# A nanobody against a cyanobacterial NIL domain

How does a binder grip a surface that mixes exposed tryptophans, charged side chains and open stretches of backbone? Nonpolar groups favor burial, whereas polar groups pay for losing water unless they find a new partner. The NIL domain-containing protein from Cyanophyceae posed this problem for a 125-residue nanobody.

Target sequence: MSSDTATTELRIRLCIPEPRRNEPIIYTLITEYQLQVNIAAATMGANGIGEGWFDLSLAGPSERIEEAIAYLRTNGLEVWTESEPTDW

Starting nanobody: QVQLQESGGGLVQAGGSLRLSCAASGHTFNILIMGWFRQAPGKEREFVGAITWLLGRISYADSVKDRFTISRDNAKNTVYLEMNNLKPEDTAVYYCAAKKAVLLGGGSYTDEIYWGQGTQVTVSS

The two are predicted to dock like this:
Amino acid sequence: MSSDTATTELRIRLCIPEPRRNEPIIYTLITEYQLQVNIAAATMGANGIGEGWFDLSLAGPSERIEEAIAYLRTNGLEVWTESEPTDW
Amino acid sequence: QVQLQESGGGLVQAGGSLRLSCAASGHTFNILIMGWFRQAPGKEREFVGAITWLLGRISYADSVKDRFTISRDNAKNTVYLEMNNLKPEDTAVYYCAAKKAVLLGGGSYTDEIYWGQGTQVTVSS
């Protein structure tokens, strides 16, 4: 049941710290994890100073999405997935 | 830091309606969930309802389901609680809460909860 798993979509919020802005993070998600990536929103500090926040939609096989999130977290990037409203 | 400001509390007769607002200001980018809690005299603070920031998913406590409605205005970083068909047992101090992801350094993260000052809602019979 591997490669023919239906495509799914996951929304994440990704923080890219200022020192890491020149890394091709989104390019890697697309090219190495073969995901369709849509930027739903982004917030950057004035003149690009400070961290960047990106609301992304990742579409592809669930296994690839999981690998991509693991890649981001293993590389020390803040990744949040949707929380439960009761998760306090 | 995040500051939360509630407004809209007051005295209302049973069966009436009231709308609470909670405006978030300061460093709001990492807010994950915003919600409402309440604390009646002599009782523990209890969950009323919450909305997630990313997808807008909502949950309510059973005791207020179908009477209370949560909404948000993303442009104003504001969450609302519309309370209808109020009952004396809804009398409490209502607190806005925000759960925020906080960077600890070295790539580590934790969740922190920020609270407003509270606004009194009193429902008279």
């Amino acid at each position: 049941m591997s490669s023919d798993t239906a495509t799914t979509e996951l929304r994440i919020r990704l923080c890219i710290p200022e020192p890491r802005r020149n890394e091709p993070i989104i390019y890697t998600l697309i090219t190495e994890y073969q995901l369709q990536v849509n930027i739903a929103a982004a917030t950057m500090g004035a003149n690009g100073i400070g961290e960047g926040w990106f609301d992304l939609s990742l579409a592809g096989p669930s296994e690839r999405i999981e690998e991509a999130i693991a890649y981001l977290r293993t590389n020390g990037l803040e990744v949040w997935t949707e929380s439960e409203p009761t998760d306090w | 830091q995040v500051q939360l400001q509630e407004s809209g509390g007051g005295l209302v007769q049973a069966g009436g309606s009231l709308r609470l607002s909670c405006a978030a200001s300061g460093h709001t980018f990492n807010i994950l969930i915003m919600g409402w809690f309440r604390q009646a005299p002599g009782k523990e603070r209890e969950f009323v309802g919450a909305i997630t920031w990313l997808l807008g998913r909502i949950s309510y406590a059973d005791s207020v389901k179908d009477r209370f409605t949560i909404s948000r205005d993303n442009a104003k970083n504001t969450v609302y609680l519309e309370m209808n068909n109020l009952k004396p047992e809804d009398t409490a101090v209502y607190y806005c809460a925000a759960k925020k992801a906080v960077l600890l350094g070295g790539g580590s993260y934790t969740d922190e909860i920020y609270w407003g000052q509270g606004t009194q809602v009193t429902v008279s019979s």

All structures and outcomes here are a model's predictions, plausible but untested by experiment. Numbering runs sequentially along each chain rather than by an antibody scheme, and mutations are always in the nanobody. Each round was compared with the baseline, the best design up to that point.

## The binding loops and the target's strands and tail

Round 1 combined N30I in CDR1 with W53S in CDR2, and the pair was expected to help. The starting nanobody had no reliable binding pose. Now I30 grazed target R13 and W53, while the backbone of S53 hydrogen-bonded to target E82. Removing a bulky ring may have let CDR2 approach, though neither mutation was tested alone. Both entered the baseline.

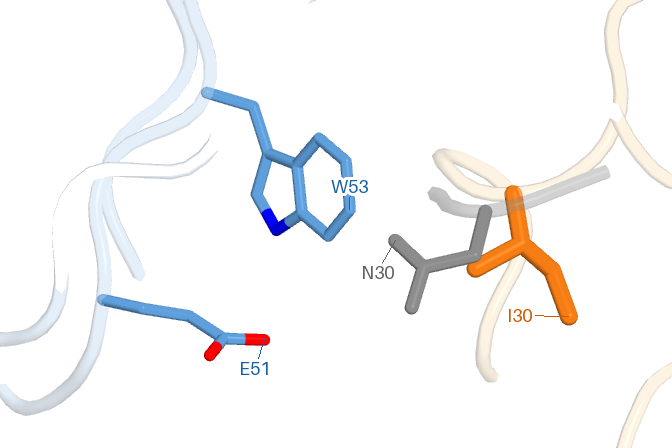
N30I near target E51 and W53, with the old side chain gray, the new one orange and target residues blue. These views use one predicted model apiece and draw its polar contacts as dashes; a bond that most other predictions lack is treated as absent in the text.

Round 2 tried L55K in CDR2 with A97Y and I113L in CDR3, which were expected to reduce affinity sharply. The model could no longer place the nanobody with confidence. L55 had rested against target R11, its backbone bonding to target E82, so lysine may have brought like charges together. A97 and I113 had both touched target W88, where added bulk or altered branching could disturb the fit.

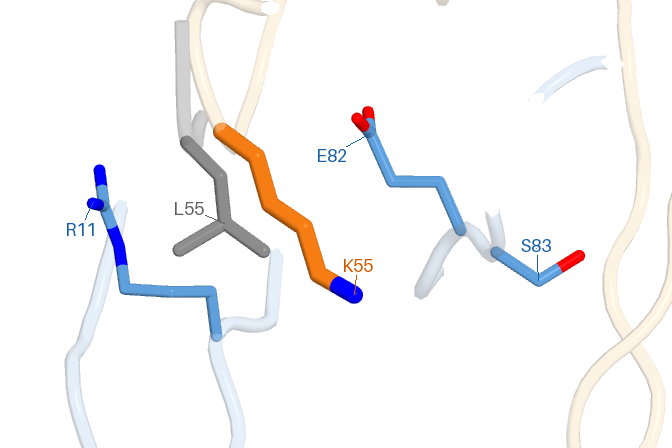
L55K with target R11, E82 and S83.

In round 3, T52H in CDR2 and L103V in CDR3 were expected to hurt. T52 had hydrogen-bonded to target E82 and touched P85, while L103 had lain against target E78 and W80. No dependable pose remained. Histidine may have been too large for the first site, or valine too short for the second.

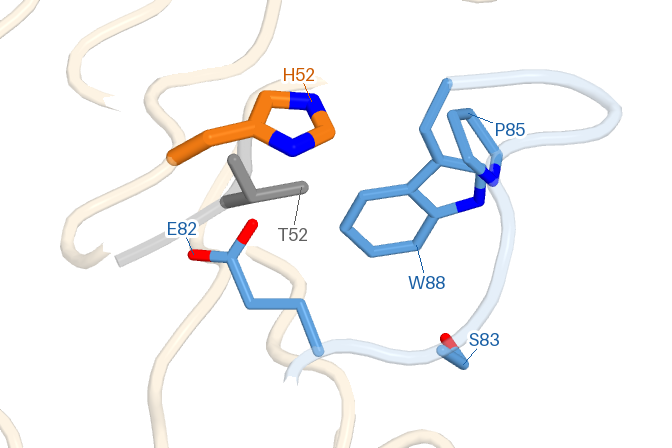
T52H with target E82, S83, P85 and W88.

F29V and I33F, both in CDR1, came in round 4 and were expected to hurt badly. F29 had leaned on target W53 with its backbone bonded to target R13, and I33 had touched target W88. The pose became uncertain, perhaps because one tryptophan lost an aromatic partner while the other was crowded by a new one.

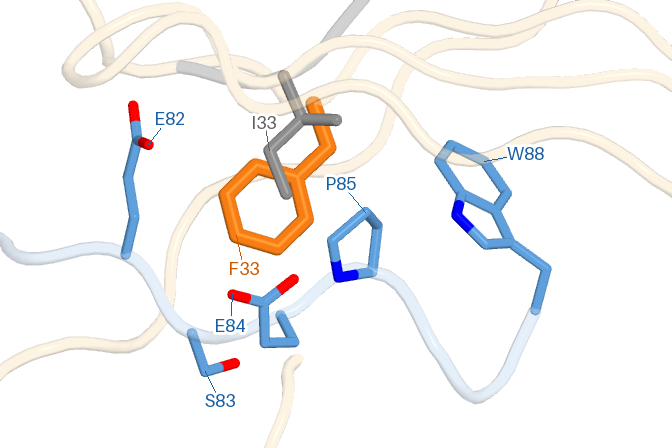
I33F beside target E82 through P85 and W88.

Round 5 paired S53R with L103F, and a large loss of affinity was expected. With no settled pose, the backbone bond from S53 to target E82 and the packing of L103 on target E78 and W80 could not be traced. Arginine restored bulk at position 53, which may have outweighed any attraction to the glutamate.

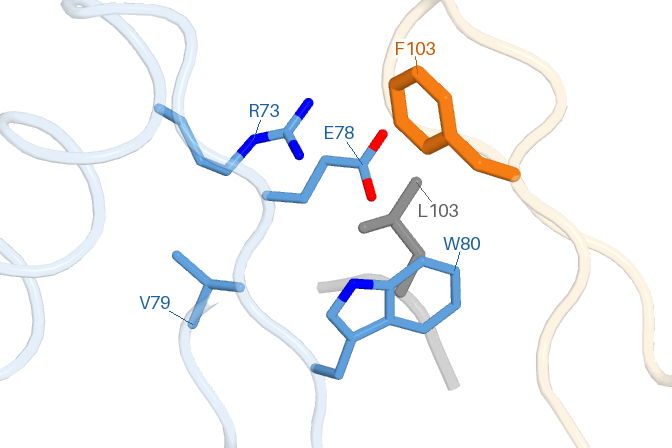
L103F overlaid on the earlier pose, with target R73, E78, V79 and W80.

## Around target W80 and P85

Round 6 brought A50S in CDR2 together with A101G and G105S in CDR3, and these were expected to enhance affinity greatly. A50 had simply packed against target P85 and W88; serine kept the W88 contact and hydrogen-bonded to the P85 backbone. G105 had bonded through its backbone to target R73, whereas S105 touched target R73 and V79 and bonded to the backbone of L77 and V79. Position 101 went from packing on target W80 to only brushing W80 and T81.

Small hydroxyl groups can satisfy exposed backbone without demanding much room, which plausibly explained the gain, although the credit could not be divided. All three mutations were carried forward.

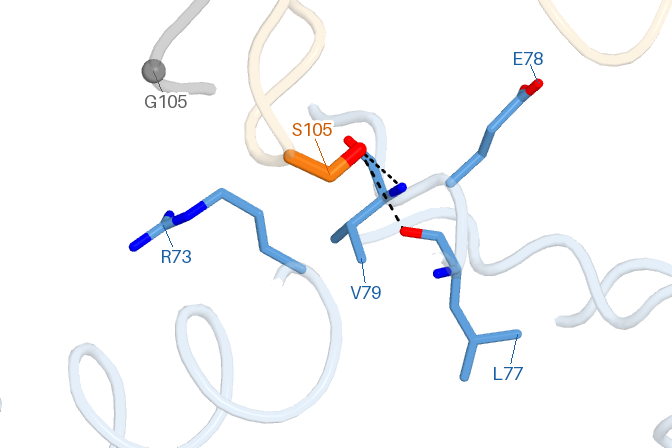
G105S with target R73, L77, E78 and V79, the old binder overlaid on the new pose.

Round 7 introduced R57K in CDR2 and L103Y in CDR3, a combination expected to help. Lysine preserved arginine's salt bridge to target E84 and its contact with P85, and tyrosine lay on target E78 and W80 as leucine had. These unchanged partners did not explain the gain. Elsewhere, H27 and I30 settled against target W53 and F29 moved from target C15 to T43, while S105 lost its packing but kept its hydrogen bonds. Both mutations joined the baseline.

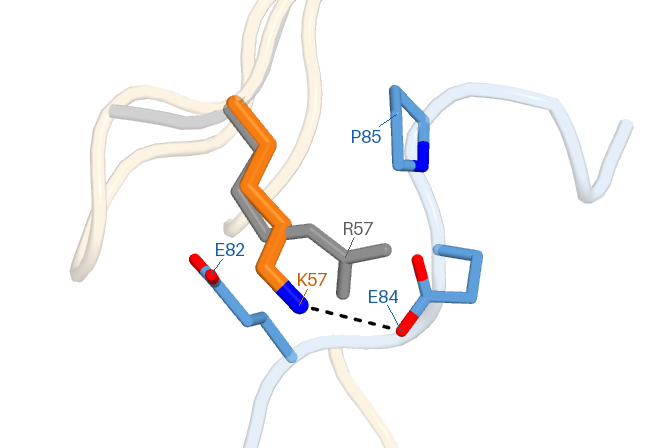
R57K with target E82, E84 and P85.

I30L and T52S, in round 8, were expected to hurt considerably. Leucine still touched target W53 and W80, and serine still bonded to target E82. However, positions 52 and 33 both lost target P85, and H27 left target W53. Threonine's methyl group or isoleucine's branching may have held the loops in place, so even conservative swaps could be costly.

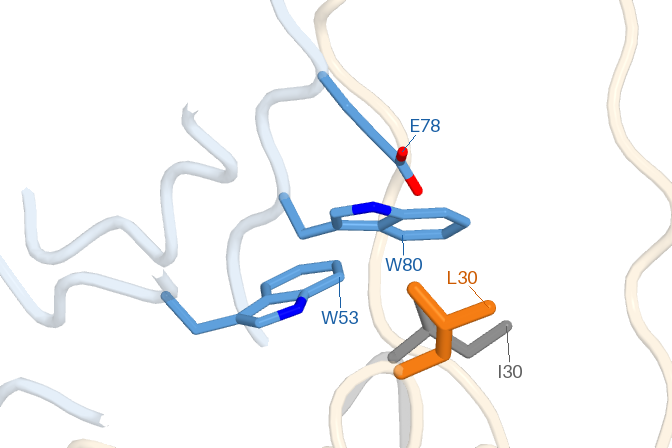
I30L with target W53, E78 and W80.

## The site around target V79 and T81

Round 9 tested L32A in CDR1 and L104F in CDR3, with affinity expected to fall steeply. L32 had spanned target R13, W80, T81 and E82. L104 had nestled against target I69, V79 and T81, pairing backbone to backbone with V79. The variant had no convincing pose. Alanine probably left a gap, and a flat ring may have suited the second site less well than leucine.

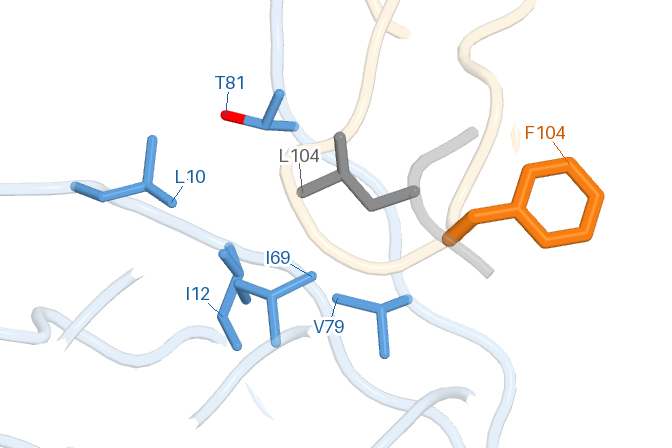
L104F overlaid on the earlier pose, with target L10, I12, I69, V79 and T81.

Round 10 changed CDR3 through A98V, G101E and I113Y, which were expected to do substantial harm. A98 had skimmed target W88, I113 had packed against it, and G101 had skimmed target W80 and T81. All three grew, and the pose became unreliable. A faint contact evidently need not mean spare room, and glutamate also added negative charge near an acidic stretch.

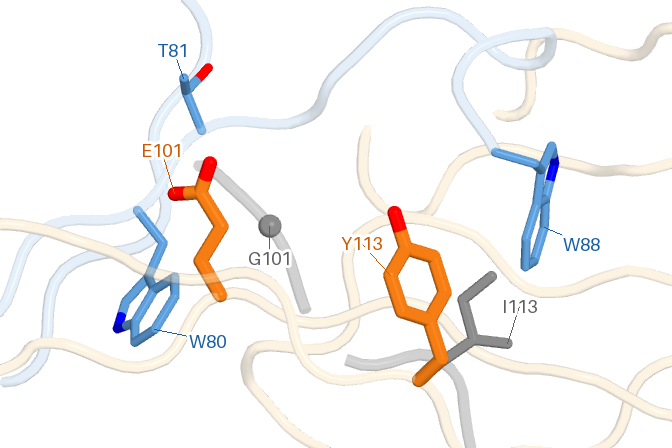
G101E and I113Y overlaid on the earlier pose, with target W80, T81 and W88.

For L32Y and S105N in round 11, the expectation was much lower affinity. Tyrosine held none of leucine's contacts steadily, and asparagine exchanged serine's bonds to the backbone of target L77 and V79 for packing on R73. CDR1 rearranged, with I30 replacing F29 as the backbone partner of target R13. Both new side chains may have been too large to reproduce the original geometry.

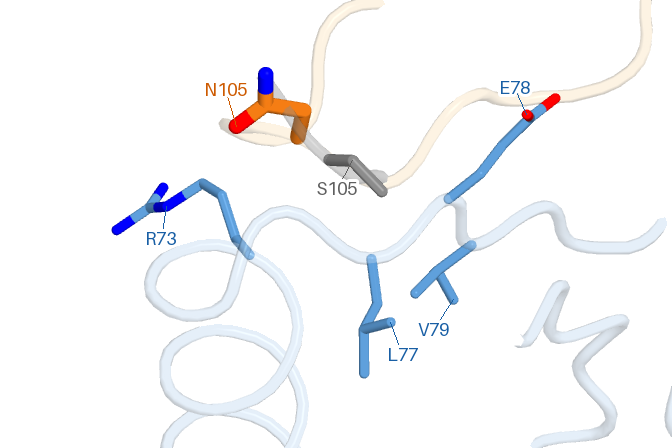
S105N with target R73, L77, E78 and V79.

Round 12 combined I31L, Y103F and L104F and was expected to hurt severely. I31 had only grazed target R13, but Y103 had covered target E78 and W80, and L104 had occupied the site beside target V79. No trustworthy pose emerged. Phenylalanine at either 103 or 104 had now twice accompanied a lost pose, though always with other mutations.

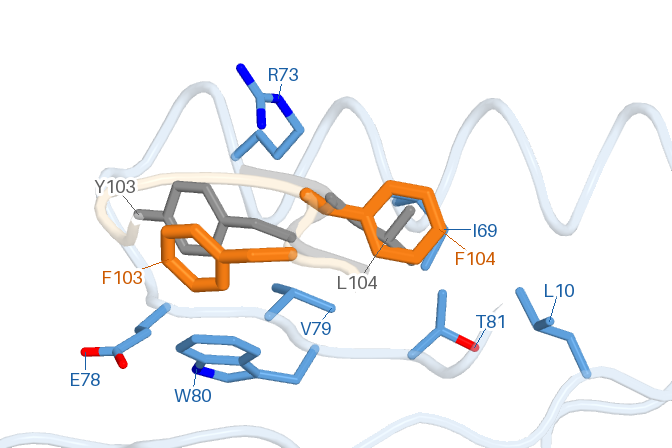
L104F and Y103F with target L10, I69, R73 and E78 through T81.

In round 13, K57R and L104T were expected to reduce affinity markedly. Arginine kept the salt bridge to target E84 and added another to E82, plus a bond to the S83 backbone. Threonine bonded to target R73 but gave up leucine's packing on I69, V79 and T81 and its backbone pairing. Since arginine had served in earlier baselines, losing this nonpolar anchor was the likelier cause.

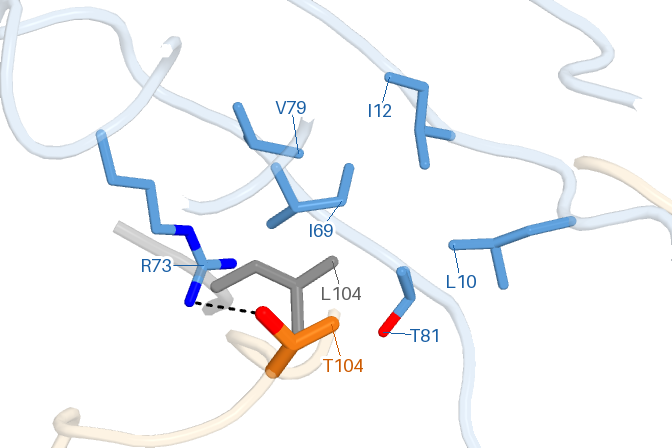
L104T with target L10, I12, I69, R73, V79 and T81.

## The flanks and center of the interface

Round 14 made F29M and K57F, which were expected to hurt a great deal. Methionine retained target W53 and the backbone bond to R13, but traded packing on T43 for R13. Phenylalanine at 57 lost target E84 and P85 and merely brushed E82. An uncharged ring cannot replace a salt bridge, which probably contributed.

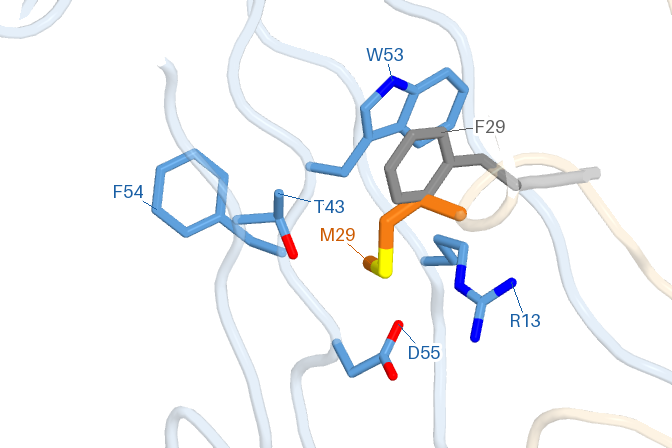
F29M with target R13, T43, W53, F54 and D55.

A large drop in affinity was expected from round 15's L104W and S105F. Tryptophan kept target I69, T81 and the backbone pairing with V79, so a large ring could be accommodated, but it lost the packing on V79. F105 lay against target R73 and, lacking a hydroxyl, forfeited serine's bonds to the L77 and V79 backbone. Neighboring K100 and V102 lost packing too, suggesting a displaced loop.

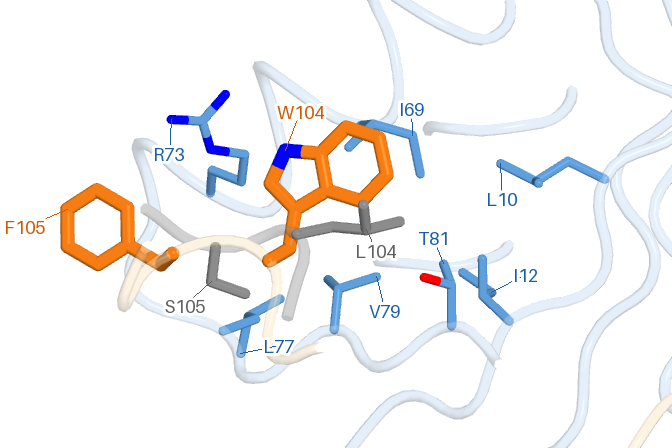
L104W and S105F with target L10, I12, I69, R73, L77, V79 and T81.

Round 16 joined I30M to V102Y, and this was expected to hurt heavily. I30 had bridged target W53 and W80, while V102 had packed on target T81 and paired with its backbone. The nanobody could not be placed reliably. Both original residues branch close to the main chain, and that compact stiffness may have mattered.

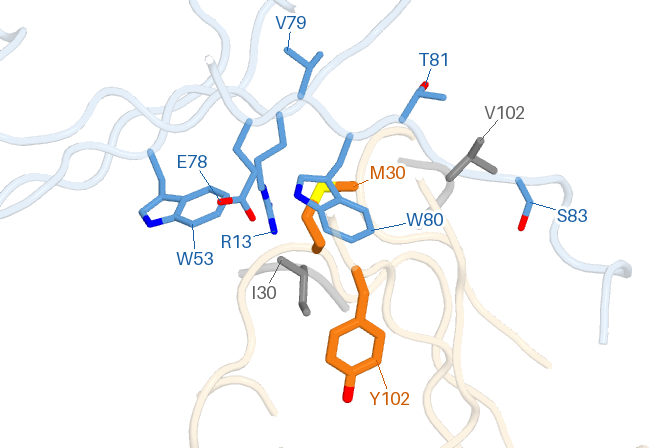
I30M and V102Y overlaid on the earlier pose, with target R13, W53, E78 through T81 and S83.

L55G and G106W followed in round 17 and were expected to weaken binding greatly. L55 had lain on target R11 and bonded through its backbone to target E82, while G106 had just reached target R73. The pose was left undefined. Glycine may have stripped packing and loosened CDR2, or tryptophan may have crowded the target's helix.

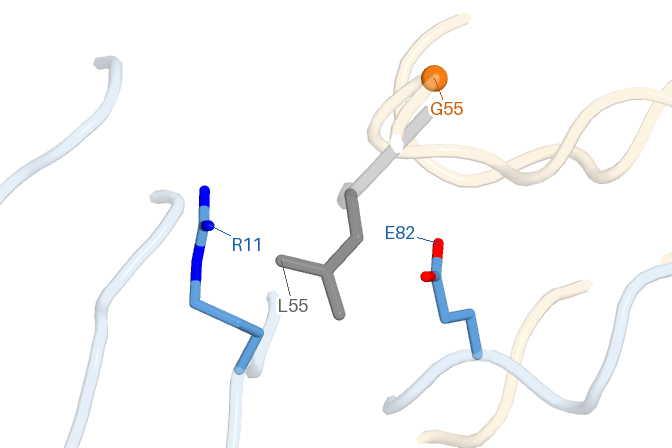
L55G overlaid on the earlier pose, with target R11 and E82.

Round 18 tried K57F with Y103D, which were expected to reduce affinity considerably. F57 touched target P85 this time but again lacked the salt bridge to E84. Aspartate kept tyrosine's contact with target W80 and lost E78, plausibly through shorter reach and repulsion between the two acids.

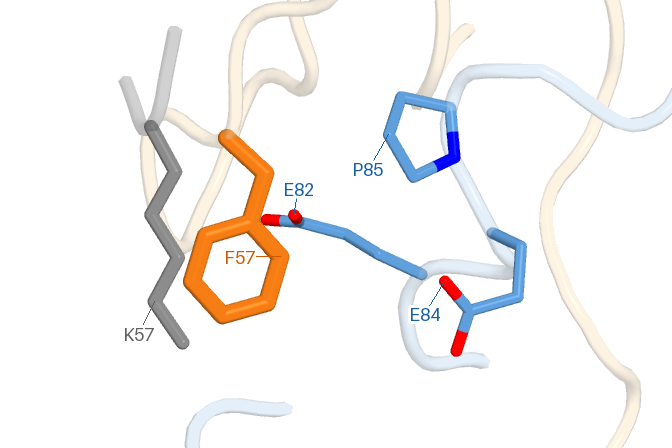
K57F with target E82, E84 and P85.

In round 19, L32F and G101V were expected to hurt badly. L32 had fitted among target R13, W80, T81 and E82, with G101 skimming W80 and T81. No clear pose survived, perhaps because both replacements crowded the same stretch.

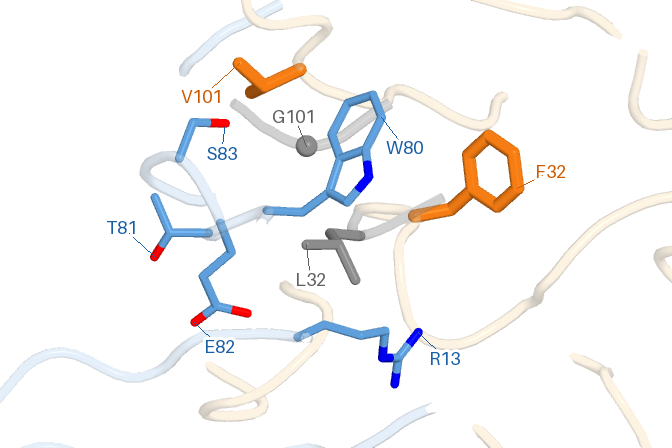
L32F and G101V overlaid on the earlier pose, with target R13 and W80 through S83.

## The whole interface

The best design came from round 7 and carried N30I, A50S, W53S, R57K, A101G, L103Y and G105S. It had a confidently modelled interface and was expected to bind far better than the start.

Final nanobody: QVQLQESGGGLVQAGGSLRLSCAASGHTFIILIMGWFRQAPGKEREFVGSITSLLGKISYADSVKDRFTISRDNAKNTVYLEMNNLKPEDTAVYYCAAKKGVYLSGGSYTDEIYWGQGTQVTVSS

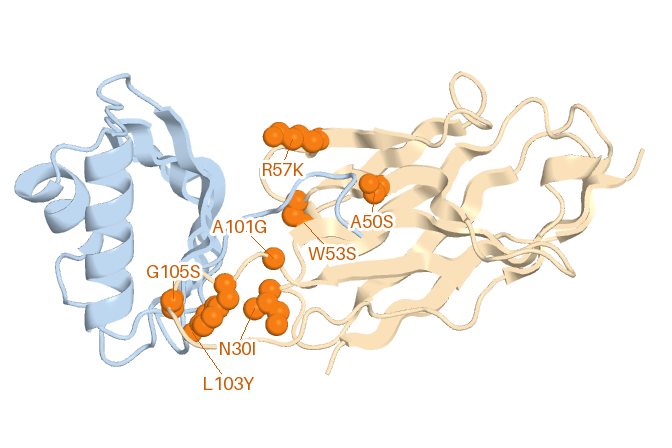
The final complex, with the target pale blue, the nanobody pale orange and side chains that differ from the start as orange spheres.

The predictions favored closely fitted nonpolar side chains along the target's strands and tryptophans. F29 and I30 covered target W53, L32 and Y103 met target W80, and L104 lay against target I69 and V79. The never-mutated L54 spanned target R11 to R13, with L55 beside R11. Target W88 was surrounded by I33, A97, K99, I113 and the framework residues F37 and F47.

Polar groups were favored where they had specific partners: serines at 50 and 105 for exposed target backbone, threonine at 52 for target E82, and a positive charge at 57 for target E84. The nanobody's own backbone also took part, bonding to target E82 from positions 53 to 55 and pairing with target T81 and V79 from 102 and 104.

Because mutations always came in groups, each preference remained an inference. Taken together, the predictions argued against bulk at 53, 101 and 105, against replacing the leucines at 32, 55 and 104, and against an acid at 103 or loss of the charge at 57.